Nanobody substitutions against an Aequorivita ribonuclease regulator domain

The starting design is a nanobody that sits against a largely helical face of its target, the regulator of ribonuclease activity B domain-containing protein from Aequorivita. All structures and binding outcomes described here come from computer prediction, and none has been measured.

Target sequence: MSRKKANKRIFEILHAFGDDGQEKRPVTHWFYFEKRKDLKLFESYAWDIGFQTSVKHLRKRKNYDKLLLIIYRVESVNKSFIDFDTMEFFEIAKKYNGIYDGWETPIEMD

Starting nanobody: EVQLVESGGGLVQAGGSLRLSCVASGITISGNSMAWYRQPPGNERDWVATILRRGTYYADSVKGRFTVSRDNAKNTLYLQMNSLEPEDTATYYCWDYVNGIWGQGTLVTVSS

A model of the two together, with the target as the first chain:
């Protein structure tokens, strides 16, 4: 599924619950890296654009480590901006030998 | 061969202004996330400003005084620095997040 199609589905769900995305909410993005130095490059970029970050060590069944980088900030969501952000995150993560695993946000009703 | 080349640094009195340029060659920076960093003498590089397709971001210490912009036709990133203070003295570098490359730097000295 393309990134734009996945994003469209998320906004359809928000809309179905009456959430037009304007109210600020936590927005979280998920990344995996094999090397800490590569994660640190992406983390520095995330800080530059206003995200907070969290790092976890993960182990796969095949005896090598993965690093999970979670970046998050409180913001409104807009389909056009999210499409640009997720494309940029995918490209920069790939440049730093990482994998972008997508984003999530709670539904804001009321 | 890919290069980012900064220019426009120099000596300026406090309260003055300078405009830095970063010209890219061998790559296109149009639409890329780009940044300015600075390295004060004897210190680590500090983030100054970032430009994305949809907006700009600034370190608290430079908000309201510095403006990052670009000219895609000239493949050039700019930093307009106003109301300069001695604490702004540093070597300024441009950074391309997408290509992972630095420029060579341009020195800015702000005298009191």
């Amino acid at each position: 599924m393309s990134r734009k199609k996945a994003n469209k589905r998320i906004f359809e769900i928000l809309h179905a619950f009456g959430d037009d995305g304007q109210e600020k909410r936590p927005v979280t993005h998920w990344f995996y890296f094999e090397k800490r130095k590569d994660l640190k490059l992406f983390e520095s970029y995330a800080w530059d654009i206003g995200f907070q970050t969290s790092v976890k060590h993960l182990r796969k069944r095949k005896n090598y480590d993965k690093l999970l980088l979670i970046i998050y900030r409180v913001e409104s969501v807009n389909k056009s901006f999210i499409d640009f952000d997720t494309m940029e995150f995918f490209e920069i993560a790939k440049k730093y030998n990482g994998i972008y695993d997508g984003w999530e946000t709670p539904i804001e009703m009321d | 061969e890919v290069q980012l080349v900064e220019s426009g640094g120099g000596l300026v009195q406090a309260g003055g202004s300078l405009r830095l340029s970063c010209v890219a060659s061998g790559i296109t920076i149009s639409g890329n996330s780009m940044a300015w960093y600075r390295q004060p003498p004897g210190n680590e590089r500090d983030w100054v400003a970032t430009i994305l397709r949809r907006g700009t971001y600034y370190a608290d210490s430079v908000k309201g005084r510095f403006t990052v912009s670009r000219d895609n036709a000239k493949n050039t990133l700019y930093l307009q620095m106003n109301s300069l203070e001695p604490e702004d003295t540093a070597t300024y570098y441009c950074w391309d997040y997408v290509n992972g490359i630095w420029g060579q730097g341009t020195l800015v000295t702000v005298s009191s």

Residues are numbered sequentially along each chain, without an antibody numbering scheme. In CDR1, the nanobody's Ser33 rests on target Tyr45 and hydrogen bonds to Glu88. In CDR2, Leu52 and Tyr57 lie against target Ile49, and Arg53 against Phe84. Its neighbor Arg54 lies on target Phe81 and forms salt bridges with Glu75 and Asp85, close to the like charge of Arg73.

Framework residues Tyr37 and Trp47 meet target Asp48, as does Tyr97 of CDR3, which also covers Tyr45. Further along CDR3, Val98 contacts target Ile92, and the backbone of Asn99 hydrogen bonds to Lys95. Each mutant carries one nanobody substitution and is compared with the incumbent, the best design so far.

Problem: What does Asn32His do in CDR1?

Solution: It is predicted to be damaging. Asn32 only grazes target Glu88, yet with histidine the nanobody has no reliable placement. So faint a contact does not explain the loss.

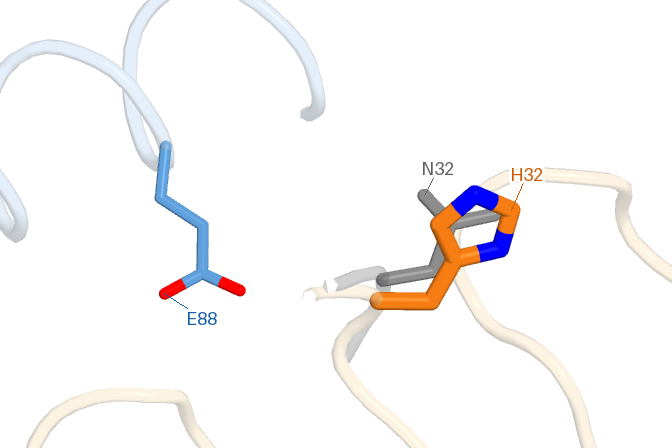
Asn32His near target Glu88, with the old side chain in gray, the new one in orange and the target in blue. Throughout, dashed lines are the polar contacts of just the one model drawn; some don't hold up in repeat predictions, and the text doesn't count them.

Problem: How does Trp95Thr, at the base of CDR3, fare?

Solution: The prediction is that it is damaging. Trp95 just brushes target Tyr96, and the threonine mutant has no dependable pose. The large ring may support the nanobody's own loop more than it engages the target.

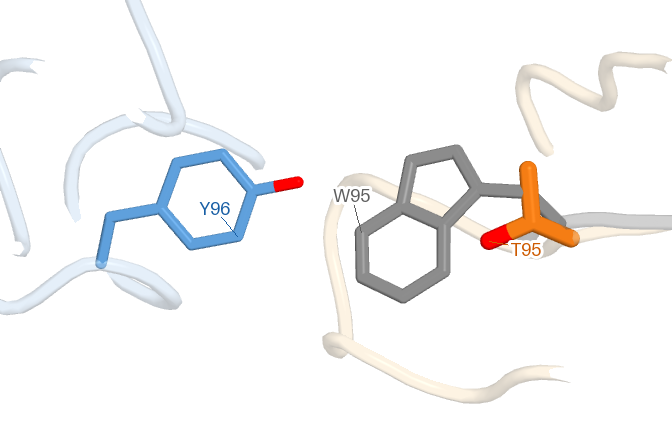
Trp95Thr, overlaid on the incumbent's pose, with target Tyr96.

Problem: What follows from Tyr97Asn in CDR3?

Solution: This substitution is predicted to be damaging. Tyr97 lies against target Tyr45 and Asp48 and hydrogen bonds to the latter. Asparagine can form hydrogen bonds but probably lacks the reach and flat surface needed here, and the pose becomes uncertain.

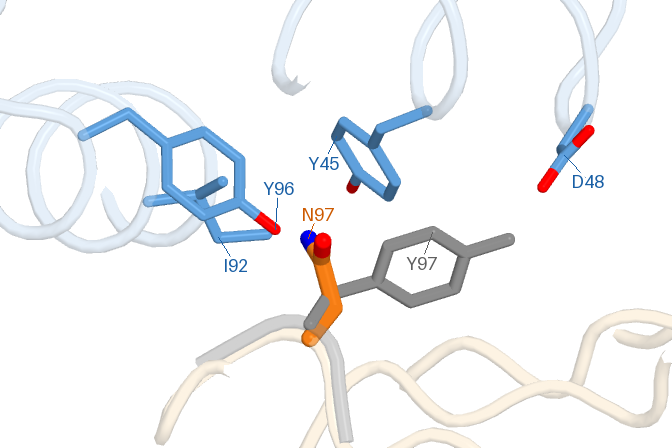
Tyr97Asn, overlaid on the incumbent's pose, with target Tyr45, Asp48, Ile92 and Tyr96.

Problem: What about Tyr97Met at the same position?

Solution: Methionine is also predicted to be damaging, and gives no convincing pose. It is long and hydrophobic, but offers neither a ring for target Tyr45 nor a hydroxyl for Asp48. Greasy bulk alone seems insufficient.

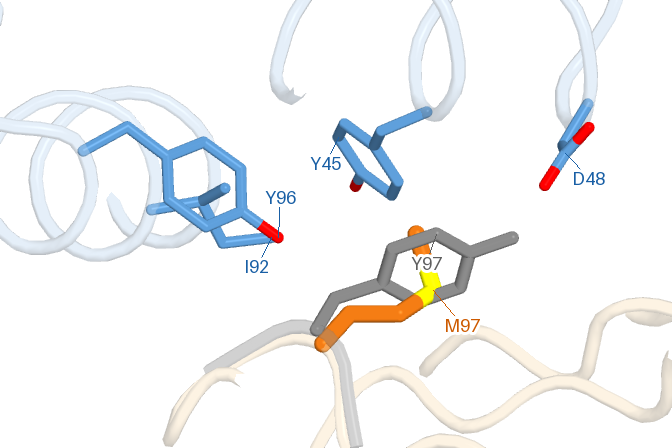
Tyr97Met, overlaid on the incumbent's pose, with target Tyr45, Asp48, Ile92 and Tyr96.

Problem: How does Tyr57Phe in CDR2 compare?

Solution: It is predicted to be damaging. Tyr57 rests on target Ile49, and although phenylalanine keeps the ring, the complex is no longer modelled with confidence. The hydroxyl appears to matter, for reasons that this contact leaves unexplained.

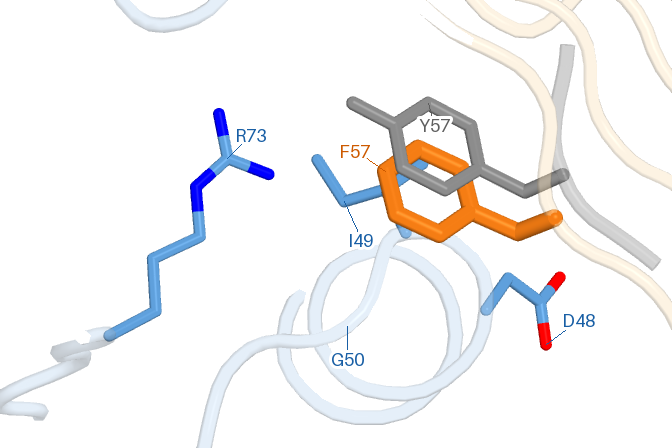
Tyr57Phe with target Asp48, Ile49, Gly50 and Arg73.

Problem: What is the effect of Ser33Asp in CDR1?

Solution: The effect is predicted to be damaging, with no trustworthy pose. Ser33 sits against target Tyr45 and hydrogen bonds to Glu88 through both side chain and backbone. Aspartate probably cannot donate the side-chain bond, and would set one negative charge beside another.

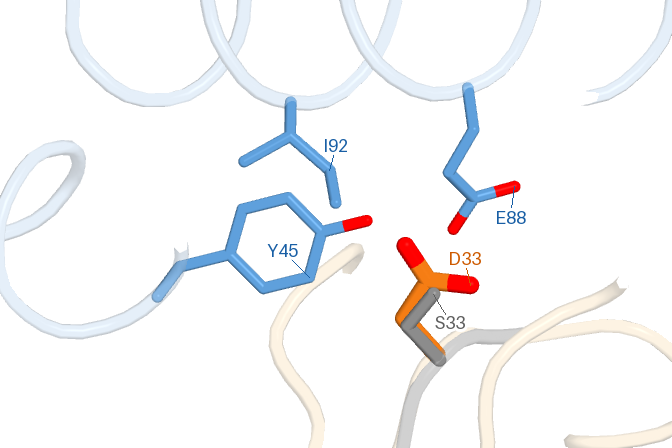
Ser33Asp, overlaid on the incumbent's pose, with target Tyr45, Glu88 and Ile92.

Problem: What happens with Arg53Trp in CDR2?

Solution: Tryptophan is predicted to be damaging. Arg53 lies along target Phe84, whereas the mutant finds no secure placement. A rigid indole may fit less well than a flexible chain, and positive charge may also help on this acid-rich face.

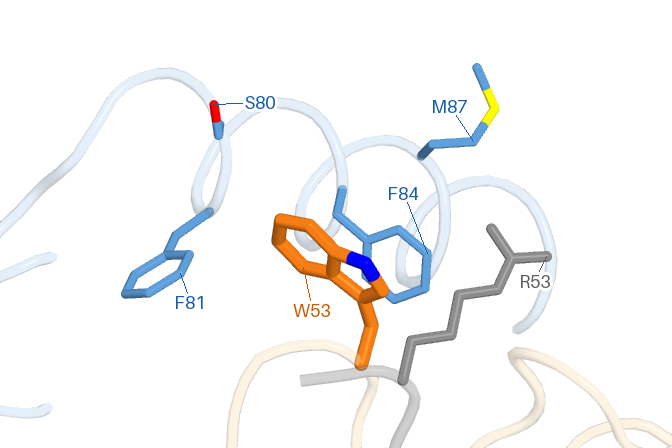
Arg53Trp with target Ser80, Phe81, Phe84 and Met87.

Problem: How does Gly100Leu in CDR3 perform?

Solution: It is predicted to be strongly advantageous. Gly100 hardly reaches target Lys95, while leucine settles against Leu41 and Tyr96, plausibly covering hydrophobic surface that glycine leaves bare. The gain comes even though the nanobody's Ser33 loses its Tyr45 contact and its backbone bond to Glu88, and Val98 leaves Ile92. This mutant becomes the incumbent.

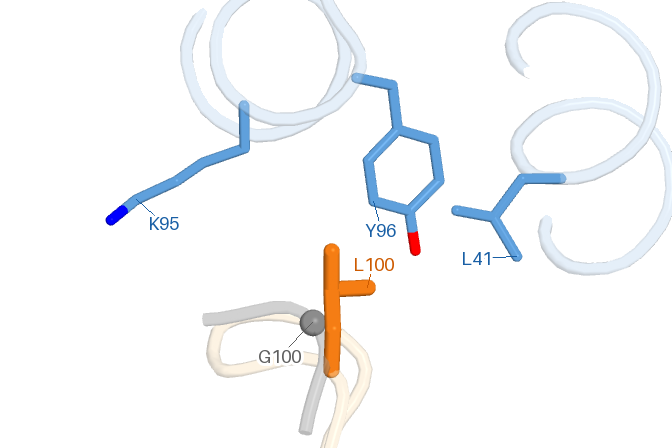
Gly100Leu with target Leu41, Lys95 and Tyr96.

Problem: What does Arg54Asn do in CDR2?

Solution: It is predicted to be severely damaging. In this incumbent, Arg54 contacts target Phe81 and Phe84 and forms a salt bridge with Asp85. Short, neutral asparagine gives no reliable pose, suggesting that these interactions outweigh any repulsion from target Arg73.

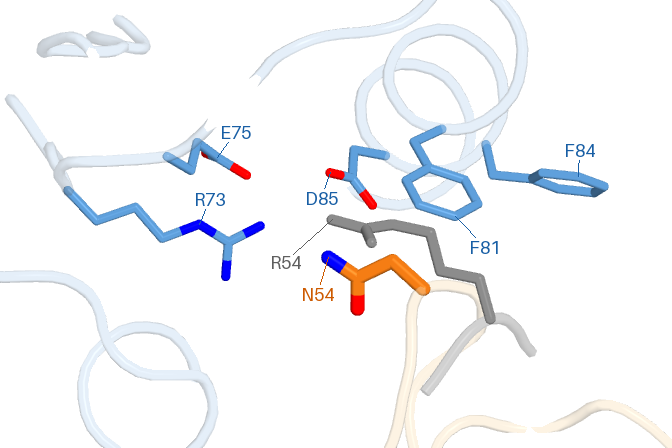
Arg54Asn, overlaid on the incumbent's pose, with target Arg73, Glu75, Phe81, Phe84 and Asp85.

Problem: How does Val98Leu in CDR3 fare?

Solution: The substitution is predicted to be advantageous. Val98 leans on target Lys95, whereas the longer leucine reaches Glu91 and Ile92, and the nanobody's Leu100 now contacts Lys95. The pair seems to cover this helix more fully, including the hydrocarbon stems of its charged residues. Leu98 joins Leu100 in the new incumbent.

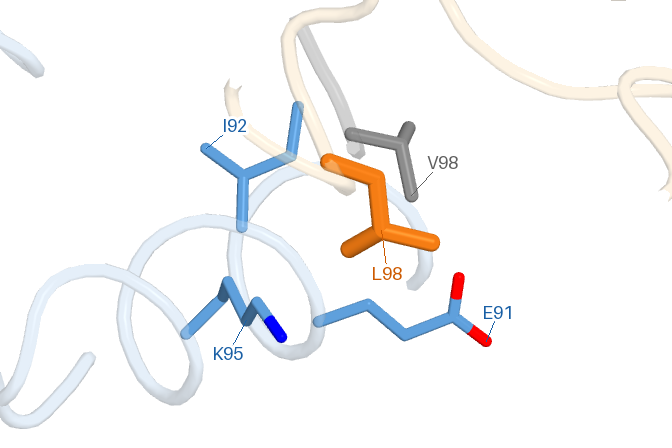
Val98Leu with target Glu91, Ile92 and Lys95.

Problem: What follows from Trp95Leu in CDR3?

Solution: Leucine here is predicted to be damaging. It makes no lasting target contact, where tryptophan grazes Tyr96. Elsewhere, the nanobody's Ser33 regains its backbone bond to Glu88, Thr50 bonds to the Asp48 backbone, and Tyr57 meets Gly50. However, Tyr97 loses a backbone hydrogen bond to target Tyr96, and Leu98 leaves Ile92. As with threonine, a smaller residue may leave CDR3 poorly supported.

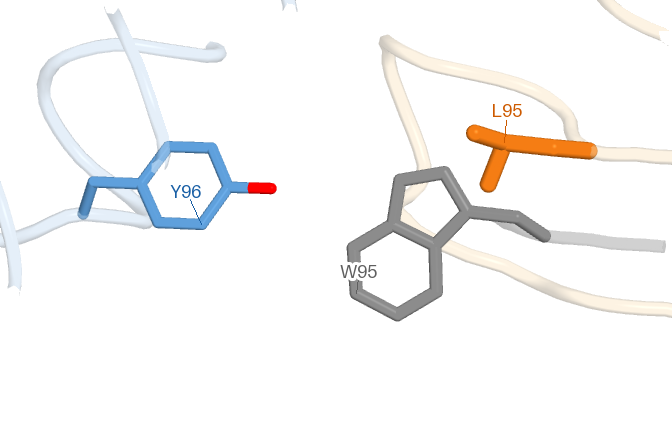
Trp95Leu with target Tyr96.

Problem: What is the result of Tyr97Val in CDR3?

Solution: Valine is predicted to be severely damaging, leaving the pose unresolved. Tyr97 engages target Tyr45 and Asp48 through its side chain and Tyr96 through a backbone hydrogen bond. A short, branched residue probably cannot span this site, and has no hydroxyl for Asp48.

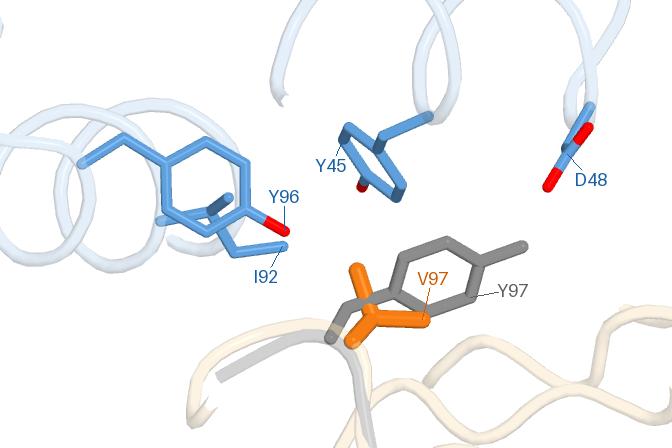
Tyr97Val, overlaid on the incumbent's pose, with target Tyr45, Asp48, Ile92 and Tyr96.

Problem: How does Thr50Ile in CDR2 compare?

Solution: The prediction is that it is severely damaging. Thr50 only skims target Asp48 and Ile49, yet the isoleucine mutant has no dependable placement. Added bulk or the missing hydroxyl could be responsible, but these light contacts do not settle the matter.

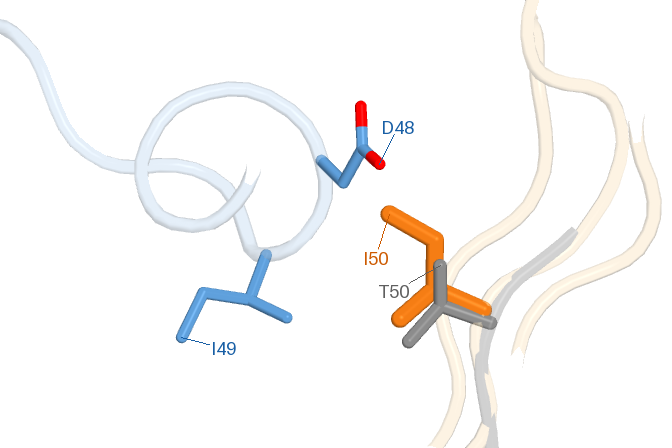
Thr50Ile, overlaid on the incumbent's pose, with target Asp48 and Ile49.

Problem: What happens with Ser33Phe in CDR1?

Solution: It is predicted to be severely damaging. Ser33 still hydrogen bonds to target Glu88 in the incumbent, and phenylalanine yields no convincing pose. Together with the aspartate result, this suggests that the site needs a small hydrogen-bond donor.

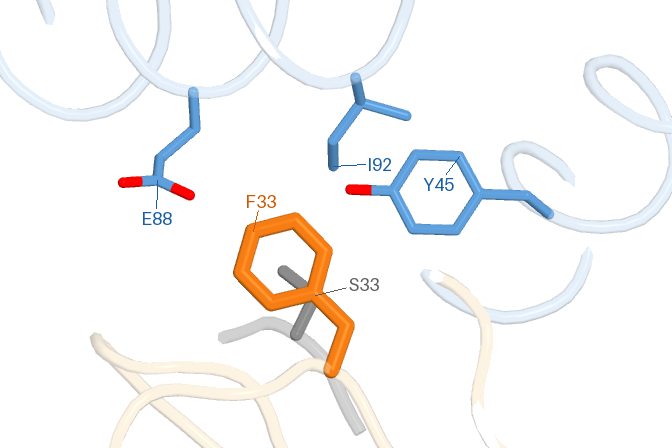
Ser33Phe with target Tyr45, Glu88 and Ile92.

Problem: What does Gly31Ile do in CDR1?

Solution: It is predicted to be tolerated, with essentially no change. Neither residue keeps contact with the target, although the nanobody's Leu52 gains a contact with Glu88. Extra hydrophobic surface seems to earn nothing without a partner. The incumbent keeps Gly31.

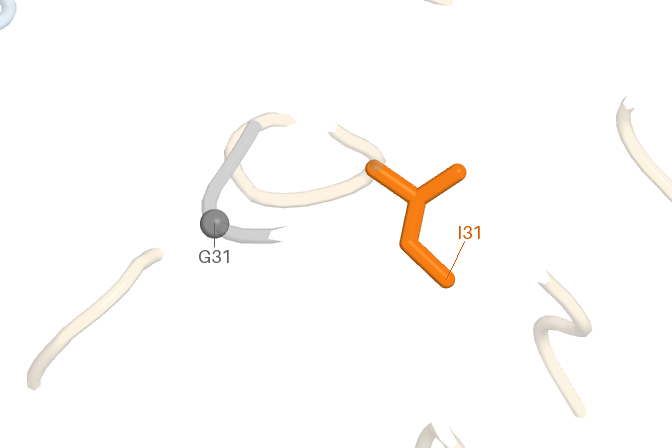
Gly31Ile, with the earlier binder overlaid on the mutant's pose and no target residue near enough to draw.

Problem: How does Tyr97Met fare now that Leu98 and Leu100 are present?

Solution: Here it is predicted to be severely damaging. The pose is again uncertain without tyrosine to engage target Tyr45 and Asp48. The neighboring leucines apparently cannot compensate for the missing ring and hydroxyl.

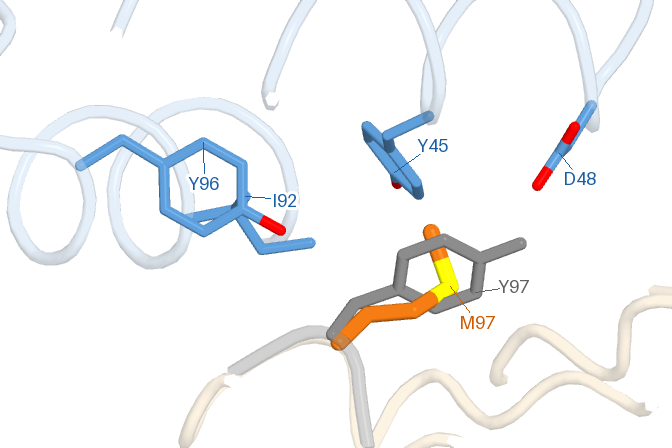
Tyr97Met, overlaid on the incumbent's pose, with target Tyr45, Asp48, Ile92 and Tyr96.

Problem: And what about Tyr97Arg?

Solution: Arginine is predicted to be severely damaging as well. In principle it could replace tyrosine's hydrogen bond to target Asp48 with a salt bridge, but no secure pose emerges. Taken together, the substitutions here suggest a need for an aromatic ring against Tyr45 combined with a well-placed polar tip.

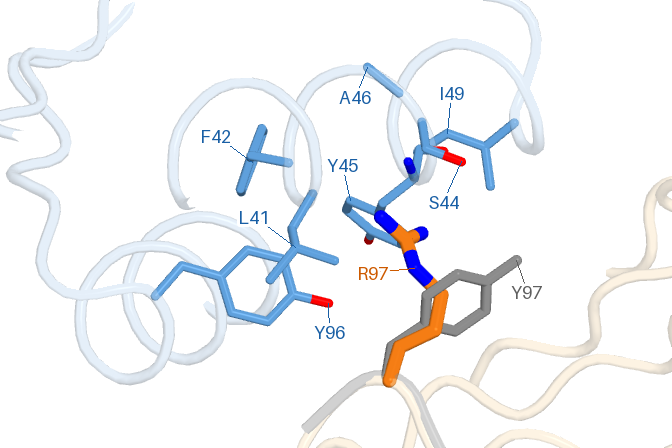
Tyr97Arg, overlaid on the incumbent's pose, with target residues including Leu41, Tyr45, Ile49 and Tyr96.

Problem: What is the effect of Leu52Val in CDR2?

Solution: The effect is predicted to be advantageous. Leu52 presses against target Ile49, while valine only lightly touches Ile49 and Glu88. Reduced contact does not itself explain the gain, though a smaller side chain may let the loop seat more comfortably. The incumbent now carries Val52 along with Leu98 and Leu100.

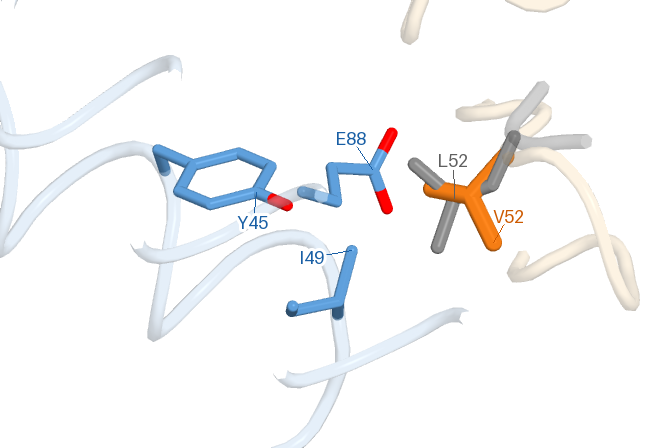
Leu52Val with target Tyr45, Ile49 and Glu88.

Problem: How does Arg54Asn perform with Val52 nearby?

Solution: Once again it is predicted to be severely damaging. Asparagine keeps the contact with target Phe81 and removes the like charge near Arg73, but loses arginine's salt bridges to Glu75 and Asp85. This points to charge pairing as a major part of what Arg54 contributes.

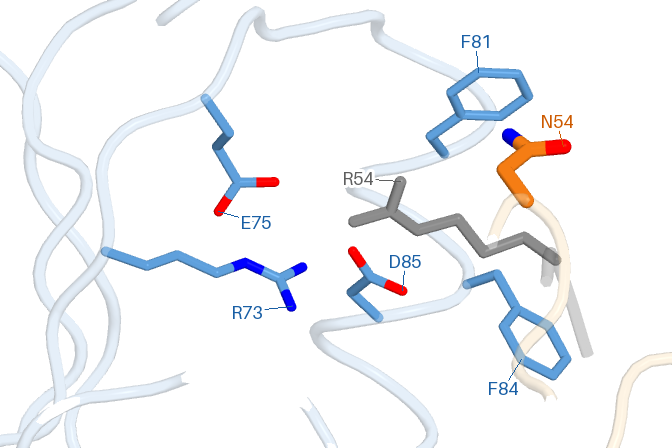
Arg54Asn with target Arg73, Glu75, Phe81, Phe84 and Asp85.

The best design overall is Leu52Val/Val98Leu/Gly100Leu. It is predicted to bind far better than the starting nanobody, and its interface is modelled with confidence.

Final nanobody: EVQLVESGGGLVQAGGSLRLSCVASGITISGNSMAWYRQPPGNERDWVATIVRRGTYYADSVKGRFTVSRDNAKNTLYLQMNSLEPEDTATYYCWDYLNLIWGQGTLVTVSS

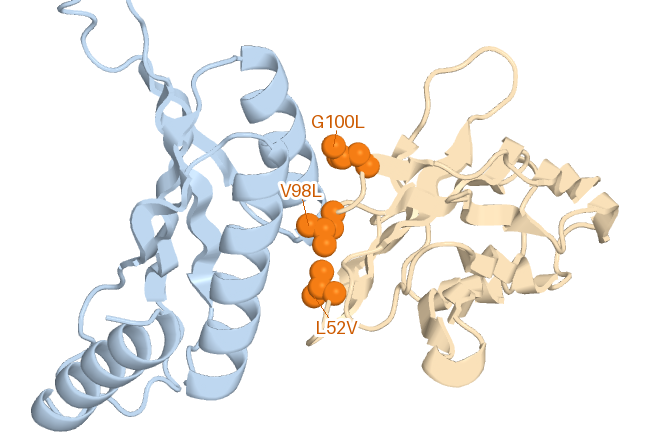
The final complex, with the target in pale blue, the nanobody in pale orange and the substituted side chains as orange spheres.

Against this target, the predictions favor a nanobody with polar anchors and an adjoining hydrophobic patch. Tyr97 supplies a ring for target Tyr45 and a hydroxyl for Asp48, which framework Tyr37 and Trp47 also engage. Arg54 supplies a long, positive side chain for target Glu75 and Asp85, and Ser33 a small donor for Glu88. Arg53 covers target Phe84, while Tyr57 rests on Ile49 and, in the final design, hydrogen bonds to Arg73. In CDR3, leucines at 98 and 100 suit the surface formed by target Glu91, Ile92, Lys95 and Tyr96, and in CDR2 the smaller valine is preferred at 52.

The predictions argue against trading Tyr97 for a nonaromatic residue, neutralizing Arg54, removing the Tyr57 hydroxyl, placing tryptophan at 53, or putting an acid or a large ring at 33. They also favor keeping Asn32, Thr50 and Trp95, which have little contact with the target yet fare better than every replacement tried.